Client: What are we starting from, and how does it sit?

Consultant: The target is a DUF1905 domain-containing protein from Pseudovibrio, possibly just one domain of it.

Target sequence: MLDESFSFKASIWLTRNSQAAWHFISVPQDYADQIKFMTGSLSNGWGSVPVMVTIGKSCWQTSIFPDKRSGSYILPVKASIRKAEKLGEGDEAVVKMSLQLNV

The binder is a nanobody, numbered sequentially along its chain.

Starting sequence: QVQLQESGGGLVQPGGSLRLSCAASGSIVGGLIVGWYRQPPGKQREWVATILINGETSYADSVKGRFAISRDNAKNTVYLQMNDLKPEDTAVYYCNANSPDGESWGQGTQVTVSS

This is the structural model for those sequences.
């Protein structure tokens, strides 16, 4: 059972289509490479990974998703967290992220 | 909040096919990150497939080449086409949707692959 945690700073970026606007944080490439290695040896390839995330006072469960263009993962930051932490596009967040590889 | 309802599960022989459906309400599936997960008997839930809002798909190694995820905005439904089914594919299959406002799960649909 792996309980790997990562801590990093990253900026929130926005993307949208006609259906929705999304706020994401990109996982730094060095950490993304470690996550790919750990999940590739224990799981079903390069796919979504369940995580527990802490930003400021907020702690919640979500998933990170492969982003094939960057070769990293993207972390969605849902509206309730953005409201609670007063975060928006371009803001920097300190992220603590734990992989939930046995759920 | 997005609501999800899976259907299309059942009993099938090895080598057979099924198509699972995940009907969404409360949001259009083209704006959601949608995934399929499964929970085999006595095991933890595991990821199967994901479709991103840009249409990119990803699959677990154990199902690559056999399963295909797709979506239909007009029917507001995401599908999992499952071909060449094996006994180890036996599980409850769950649809999961992430929206900009949060995550939702369906209730699950049973797939049993047995002769």
């Amino acid at each position: 059972m792996l309980d790997e945690s990562f801590s990093f700073k990253a900026s929130i970026w926005l993307t949208r289509n006609s259906q929705a606007a999304w706020h994401f944080i990109s996982v730094p490439q060095d950490y993304a490479d470690q996550i790919k290695f750990m999940t590739g040896s224990l799981s079903n390839g390069w796919g979504s990974v369940p995580v527990m995330v802490t930003i400021g006072k907020s702690c919640w469960q979500t998933s990170i998703f492969p982003d094939k263009r960057s070769g990293s993962y993207i972390l969605p930051v849902k509206a309730s967290i953005r409201k609670a932490e007063k975060l928006g596009e371009g803001d920097e967040a300190v992220v603590k992220m734990s992989l939930q590889l046995n759920v | 909040q997005v609501q999800l309802q899976e259907s299309g599960g059942g009993l099938v022989q090895p080598g057979g096919s099924l198509r699972l459906s995940c009907a969404a309400s409360g949001s259009i599936v083209g704006g959601l990150i949608v995934g399929w997960y499964r929970q085999p008997p006595g095991k933890q839930r595991e990821w199967v497939a994901t479709i991103l809002i840009n249409g990119e798909t990803s699959y677990a190694d154990s199902v690559k080449g056999r399963f295909a995820i797709s979506r239909d905005n007009a029917k507001n439904t995401v599908y999992l086409q499952m071909n060449d089914l094996k006994p180890e594919d036996t599980a409850v299959y769950y649809c999961n949707a992430n929206s900009p406002d949060g995550e939702s799960w369906g209730q699950g649909t049973q797939v049993t692959v047995s002769s």

Its I33 in CDR1 lies against the target's aromatic W22, F24 and F65, while I53 in CDR2 and N98 and P100 in CDR3 flank that patch. Its framework meets the target loop from N44 to S48. Every structure and binding verdict here is a computed prediction, not a measurement. Each step is compared with the template, meaning the best design so far.

Client: The first change is T50R in CDR2, where threonine only grazes target F65. What happens?

Consultant: The modelled interaction gets much weaker, and no reliable pose emerges. A long, charged arginine probably cannot fit beside that ring.

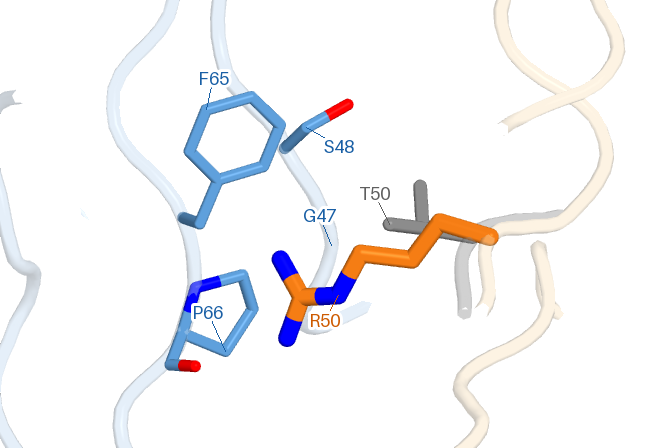
T50R overlaid on the earlier pose near target G47, S48, F65 and P66, with the old side chain gray, the new one orange and the target blue. Only one of the repeated predictions is pictured each time, with dashes for its possible hydrogen bonds; the text counts only contacts that most of the models share.

Client: What about I33V with L52R? I33 touches target W22, F24 and F65, and L52 in CDR2 brushes F65 and P66.

Consultant: That pair ranks far worse, with no dependable placement. Valine may underfill the aromatic patch, or arginine may bring charge to a nonpolar surface; this step cannot separate them.

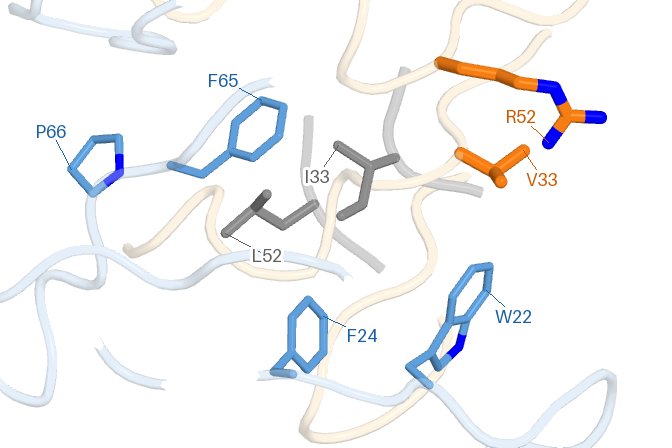
I33V and L52R beside target W22, F24, F65 and P66.

Client: Next are I53T and N98H. The isoleucine rests on target W22, the asparagine on F65.

Consultant: This design is predicted to bind more tightly and becomes the template. T53 keeps the W22 contact, and H98 reaches both W22 and F65. The hydrogen bond to target S48 passes from binder Y37 to T50, and binder Q44 leaves target V103. Histidine's ring plausibly suits the aromatic neighbours, but neither change can take sole credit.

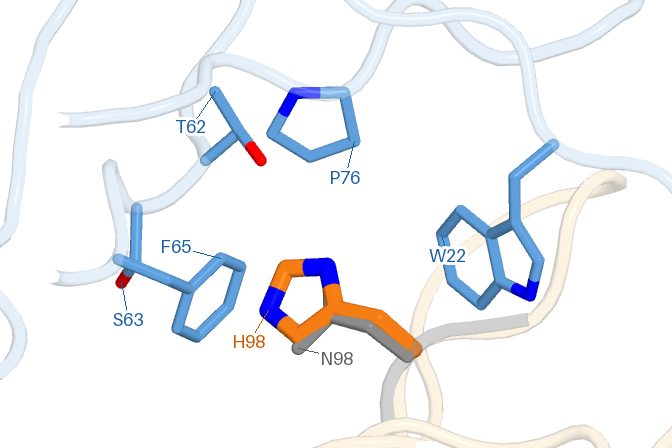
N98H with target W22, T62, S63, F65 and P76.

Client: And T53V with S58A? T53 contacts target W22, while S58 in CDR2 skims W46, G47 and P66.

Consultant: They are predicted to impair binding severely. V53 still meets W22, and A58 remains only loosely in touch with W46 and P66. Each change removes a hydroxyl, but the contacts don't explain so large a drop.

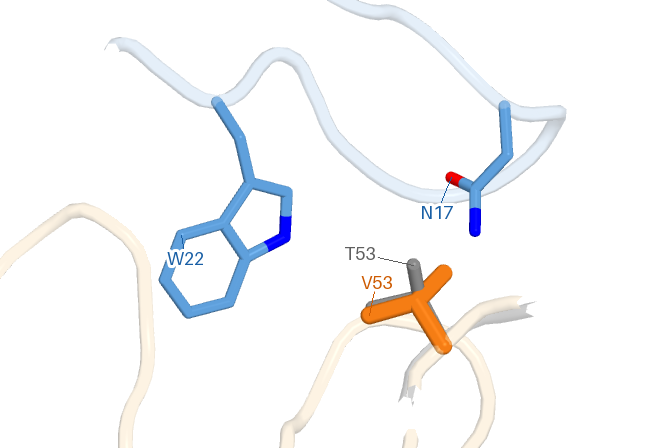
T53V near target N17 and W22.

Client: How about G30S and H98Q? The backbone of G30 in CDR1 hydrogen-bonds to target N17 and Q19, and H98 lies against W22 and F65.

Consultant: The variant ranks much worse. S30 loses those backbone bonds. Q98 keeps F65 and bonds to target T62, but leaves W22. Binder I28 also lets go of target Q19, and T50 of S48. Either the loop needs glycine's flexibility or the ring is missed, perhaps both.

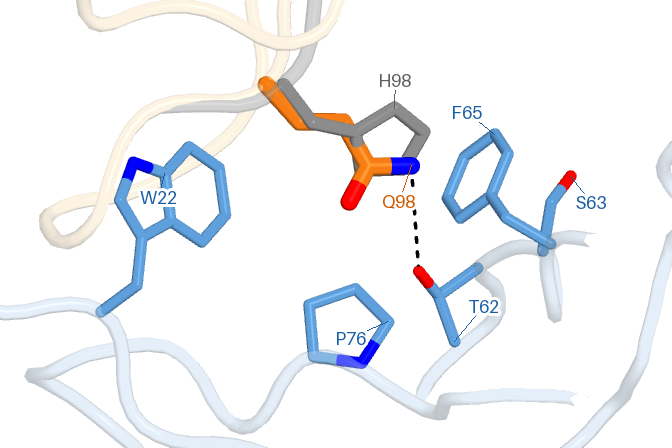
H98Q among target W22, T62, S63, F65 and P76.

Client: Suppose only H98Y is made, replacing that histidine against target W22 and F65.

Consultant: The modelled interaction gets weaker. Tyrosine lies along target T62, S63 and F65 and hydrogen-bonds to S63, yet loses W22. The bond to target S48 returns from binder T50 to Y37. The longer side chain may shift how the nanobody sits.

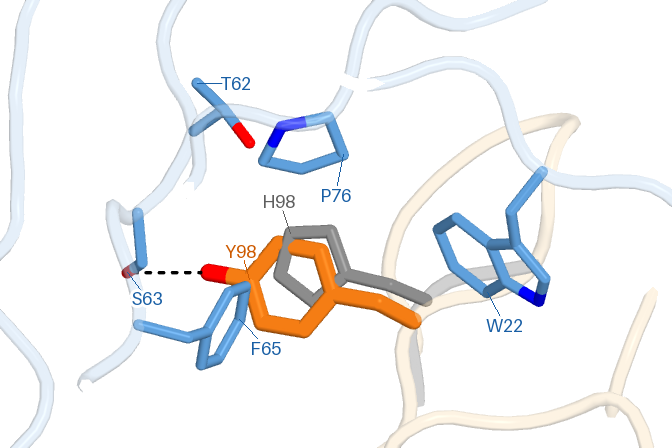
H98Y alongside target W22, T62, S63, F65 and P76.

Client: What does S58V do, given serine's light contact with target W46, G47 and P66?

Consultant: It is predicted to stabilize the complex, so the template takes it on. Valine settles against P66, and binder H98 gains a hydrogen bond to target T62. A compact nonpolar branch probably matches the proline ring better than a hydroxyl does.

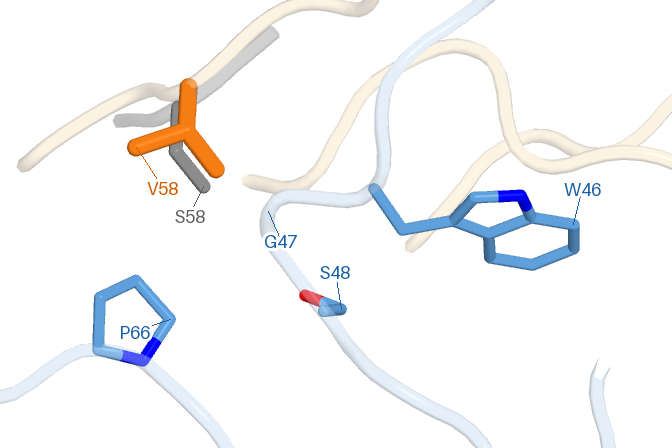
S58V near target W46, G47, S48 and P66.

Client: H98 now touches target W22 and F65 and bonds to T62. What comes of H98E?

Consultant: It is predicted to bind far more weakly, and its position on the target becomes uncertain. Glutamate likely pays heavily for burying a negative charge beside aromatic rings.

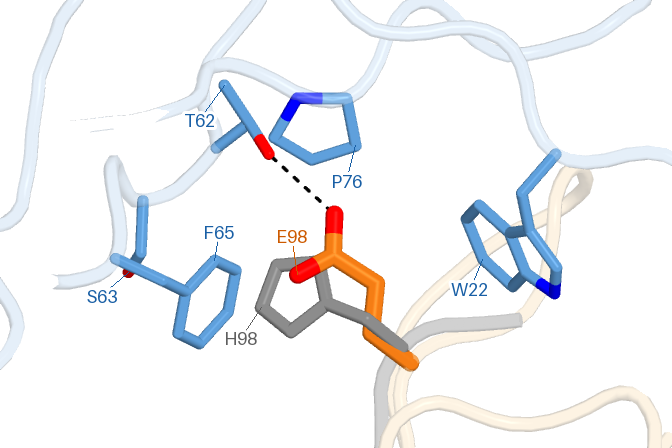
H98E with target W22, T62, S63, F65 and P76.

Client: Take G30D with I33N. In this template G30 just brushes target N17 and Q19, and I33 contacts W22 and F65.

Consultant: Together they rank far worse and give no trustworthy pose. Asparagine is a polar substitute at a hydrophobic patch, and aspartate adds charge and restricts the backbone. Either could be responsible.

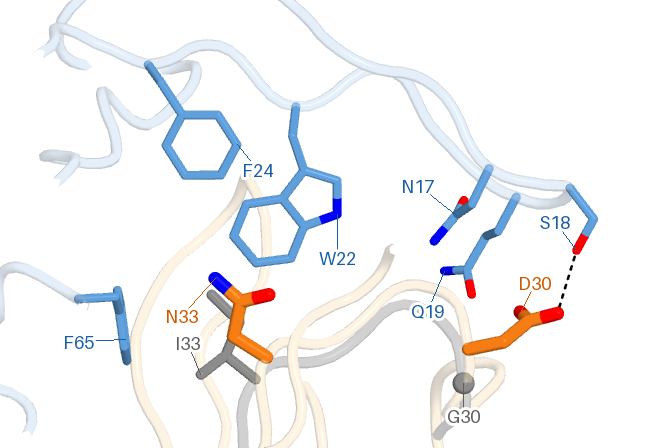
G30D and I33N near target N17, S18, Q19, W22, F24 and F65.

Client: And I28S in CDR1, where isoleucine leans on target Q19?

Consultant: That change is predicted to improve binding and joins the template. Serine still contacts Q19, and the backbone of binder G31 now hydrogen-bonds to it. Binder I33 regains target F24, although H98 loses W22. A small polar residue may let CDR1 settle closer to the glutamine.

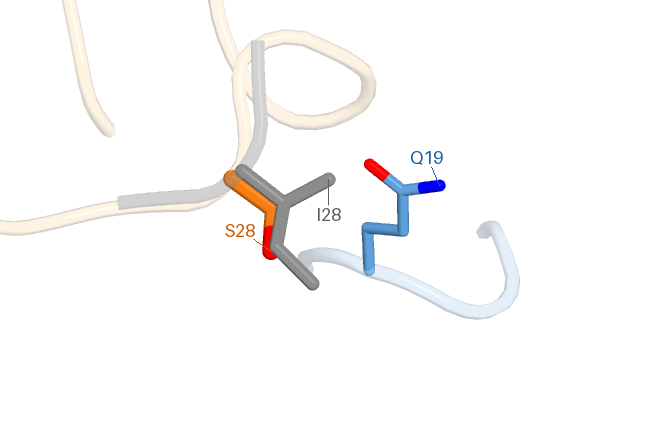
I28S beside target Q19.

Client: What about L52P and T53D? Here the leucine sits against target F65 and the threonine against W22.

Consultant: The modelled interaction gets far weaker. P52 makes no lasting contact, and D53 only skims target N17 and W22. Binder H98 recovers W22, but G31 loses its bond to target Q19 and Y37 its contact with W46. CDR2 seems to surrender its grip on the aromatic patch, with the blame undivided between the changes.

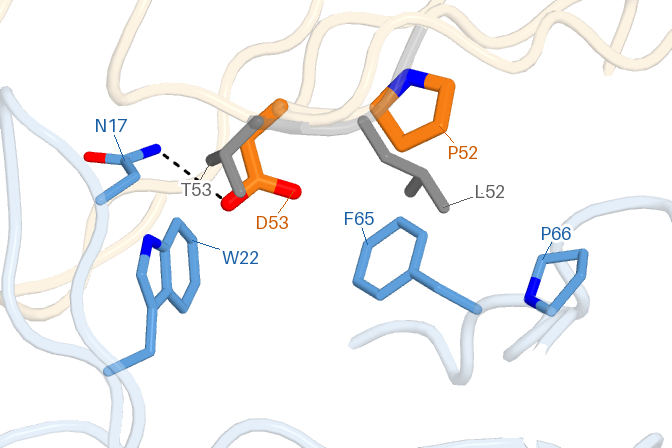
L52P and T53D near target N17, W22, F65 and P66.

Client: S99 in CDR3 hardly touches target W22. How does S99N fare?

Consultant: It ranks much worse. Asparagine touches W22 just as lightly, but binder G31, Y37 and Q44 lose their holds on target Q19, W46 and N102 respectively. Y37 bonds to target S48 instead, and binder E56 nears the like-charged target D67. The local contact explains little; the whole pose may shift.

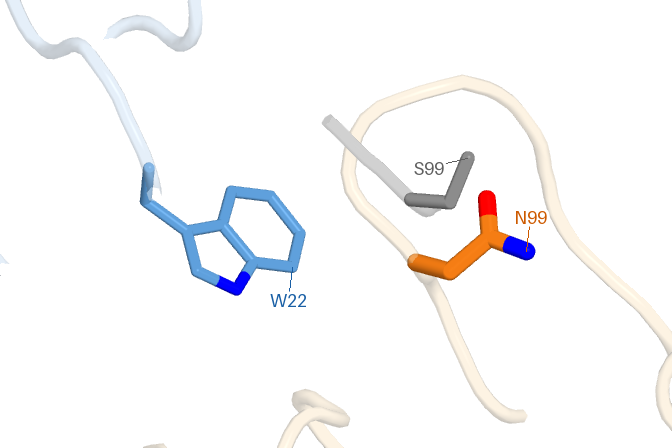
S99N next to target W22.

Client: Then G102P, at a CDR3 glycine that only grazes target K78?

Consultant: It is predicted to destabilize the complex greatly, leaving no credible pose. Proline may forbid a backbone shape the loop needs.

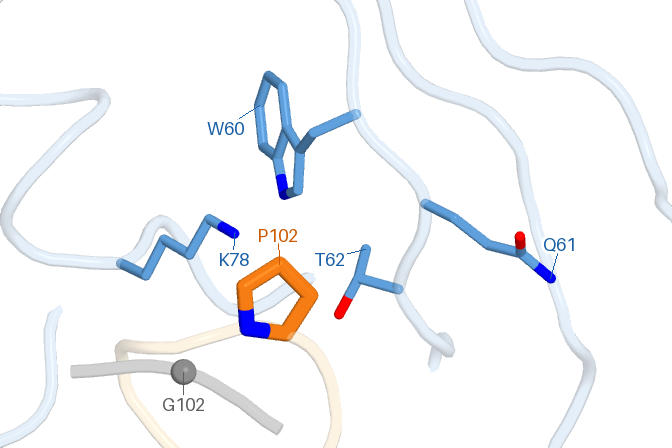
G102P overlaid on the earlier pose near target W60, Q61, T62 and K78.

Client: And G102Y, at that same glycine by target K78?

Consultant: Tyrosine is predicted to bind much more weakly too, and finds no consistent partner. Binder D101 bonds to the backbone of target A79, and Y37 trades target W46 for S48. Binder I33 loses target F24, and W47 loses S48. Both substitutions suggest that glycine matters for loop shape.

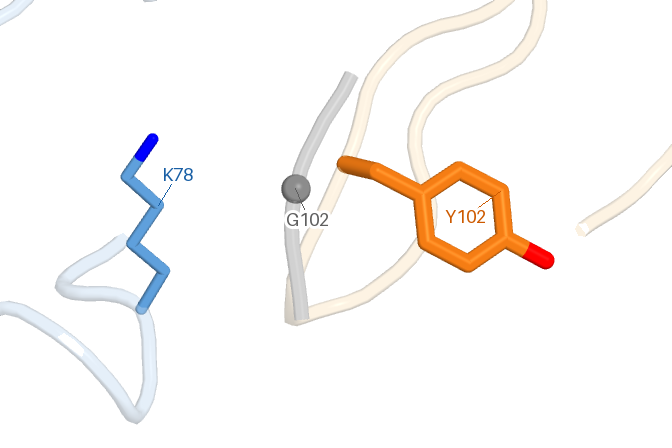
G102Y near target K78.

Client: What if G30T accompanies S99N? G30's backbone bonds to target N17 and Q19, and S99 brushes W22.

Consultant: The combination ranks far worse. T30 keeps the N17 bond but merely rests against Q19, and N99 still skims W22. Binder G31 loses its Q19 bond, E56 approaches target D67, and V58 picks up K68. S99N alone already costs heavily, so threonine's own effect is unclear.

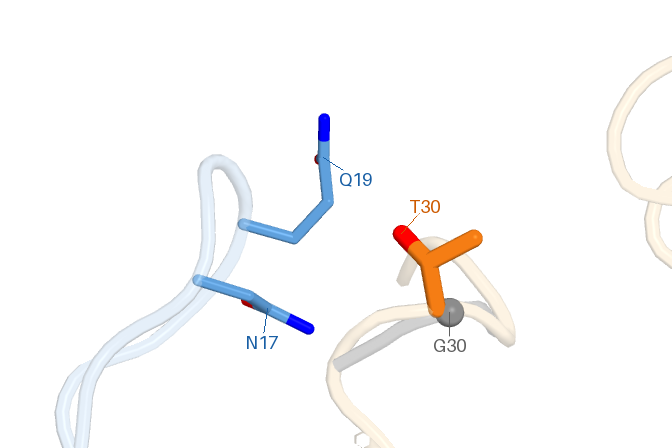
G30T with target N17 and Q19.

Client: How about V58M with P100L? V58 contacts target P66, while P100 lies against A20 and W22 and shares a backbone hydrogen bond with A79.

Consultant: They are predicted to impair binding sharply, and no convincing pose remains. Methionine may be too long, or CDR3 may need proline's rigidity; the effects are confounded.

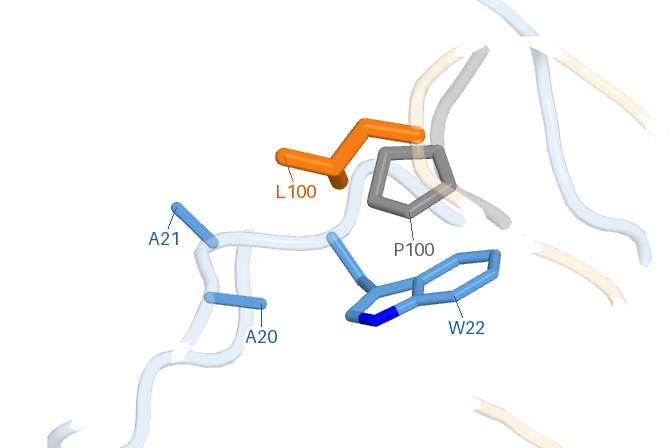
P100L near target A20, A21 and W22.

Client: What does H98W do, with histidine currently touching target F65 and bonding to T62?

Consultant: The modelled interaction gets much weaker. Tryptophan covers T62, S63 and F65 but lacks the hydrogen bond. Binder G31, I33 and Y37 lose target Q19, F24 and W46 respectively. Binder E56 and V58 engage target K68, with E56 close to D67. As with tyrosine, extra bulk probably displaces other contacts.

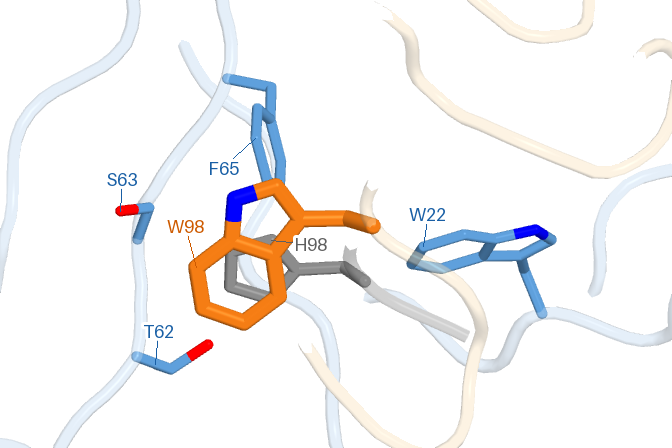
H98W among target W22, T62, S63 and F65.

Client: And P100Y alone, replacing the proline that meets target A20, W22 and A79?

Consultant: It is predicted to destabilize the complex severely, with no reliable placement. Proline likely fits a tight space while holding the backbone ready for A79, which a larger, more flexible residue would struggle to do.

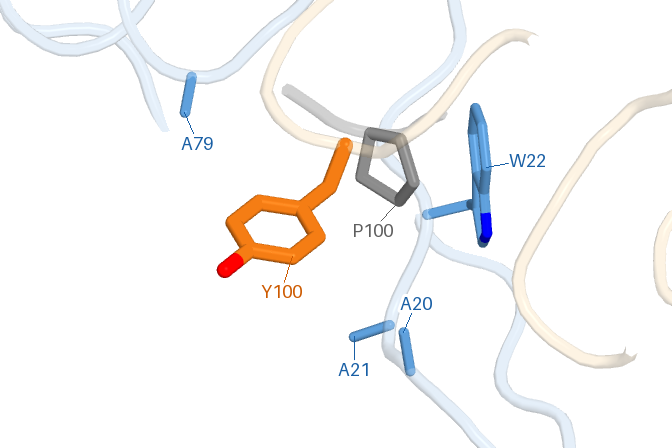
P100Y beside target A20, A21, W22 and A79.

Client: Which design comes out best overall?

Consultant: The one carrying I28S, I53T, S58V and N98H. It ranks far better than the start, and its interface is confidently predicted.

Final sequence: QVQLQESGGGLVQPGGSLRLSCAASGSSVGGLIVGWYRQPPGKQREWVATILTNGETVYADSVKGRFAISRDNAKNTVYLQMNDLKPEDTAVYYCNAHSPDGESWGQGTQVTVSS

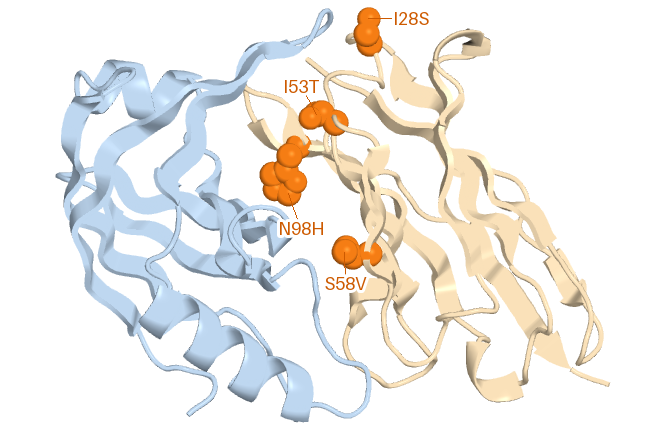
The whole final complex, with the target pale blue, the binder pale orange and side chains that differ from the start as orange spheres.

Client: So what does this target want from a binder?

Consultant: The predictions favor close-fitting, uncharged side chains around target W22, F24 and F65, supplied by binder I33, L52, T53, H98 and P100. At binder position 98, histidine does best among those tried, pairing a modest ring with a hydrogen bond to target T62. Target P66 suits a compact hydrophobe such as V58. Target N17 and Q19 take backbone hydrogen bonds from CDR1, with small S28 beside G30 and G31. The target's N44 to S48 loop is held by binder Y37, W47, T50, D61 and S62, though only T50 is varied.

The predictions argue against new charges near the aromatic patch, larger side chains at binder positions 50, 98, 99 and 100, and replacing G102. Support for keeping G30, I33, L52 and T53 is less direct, since they only change in pairs.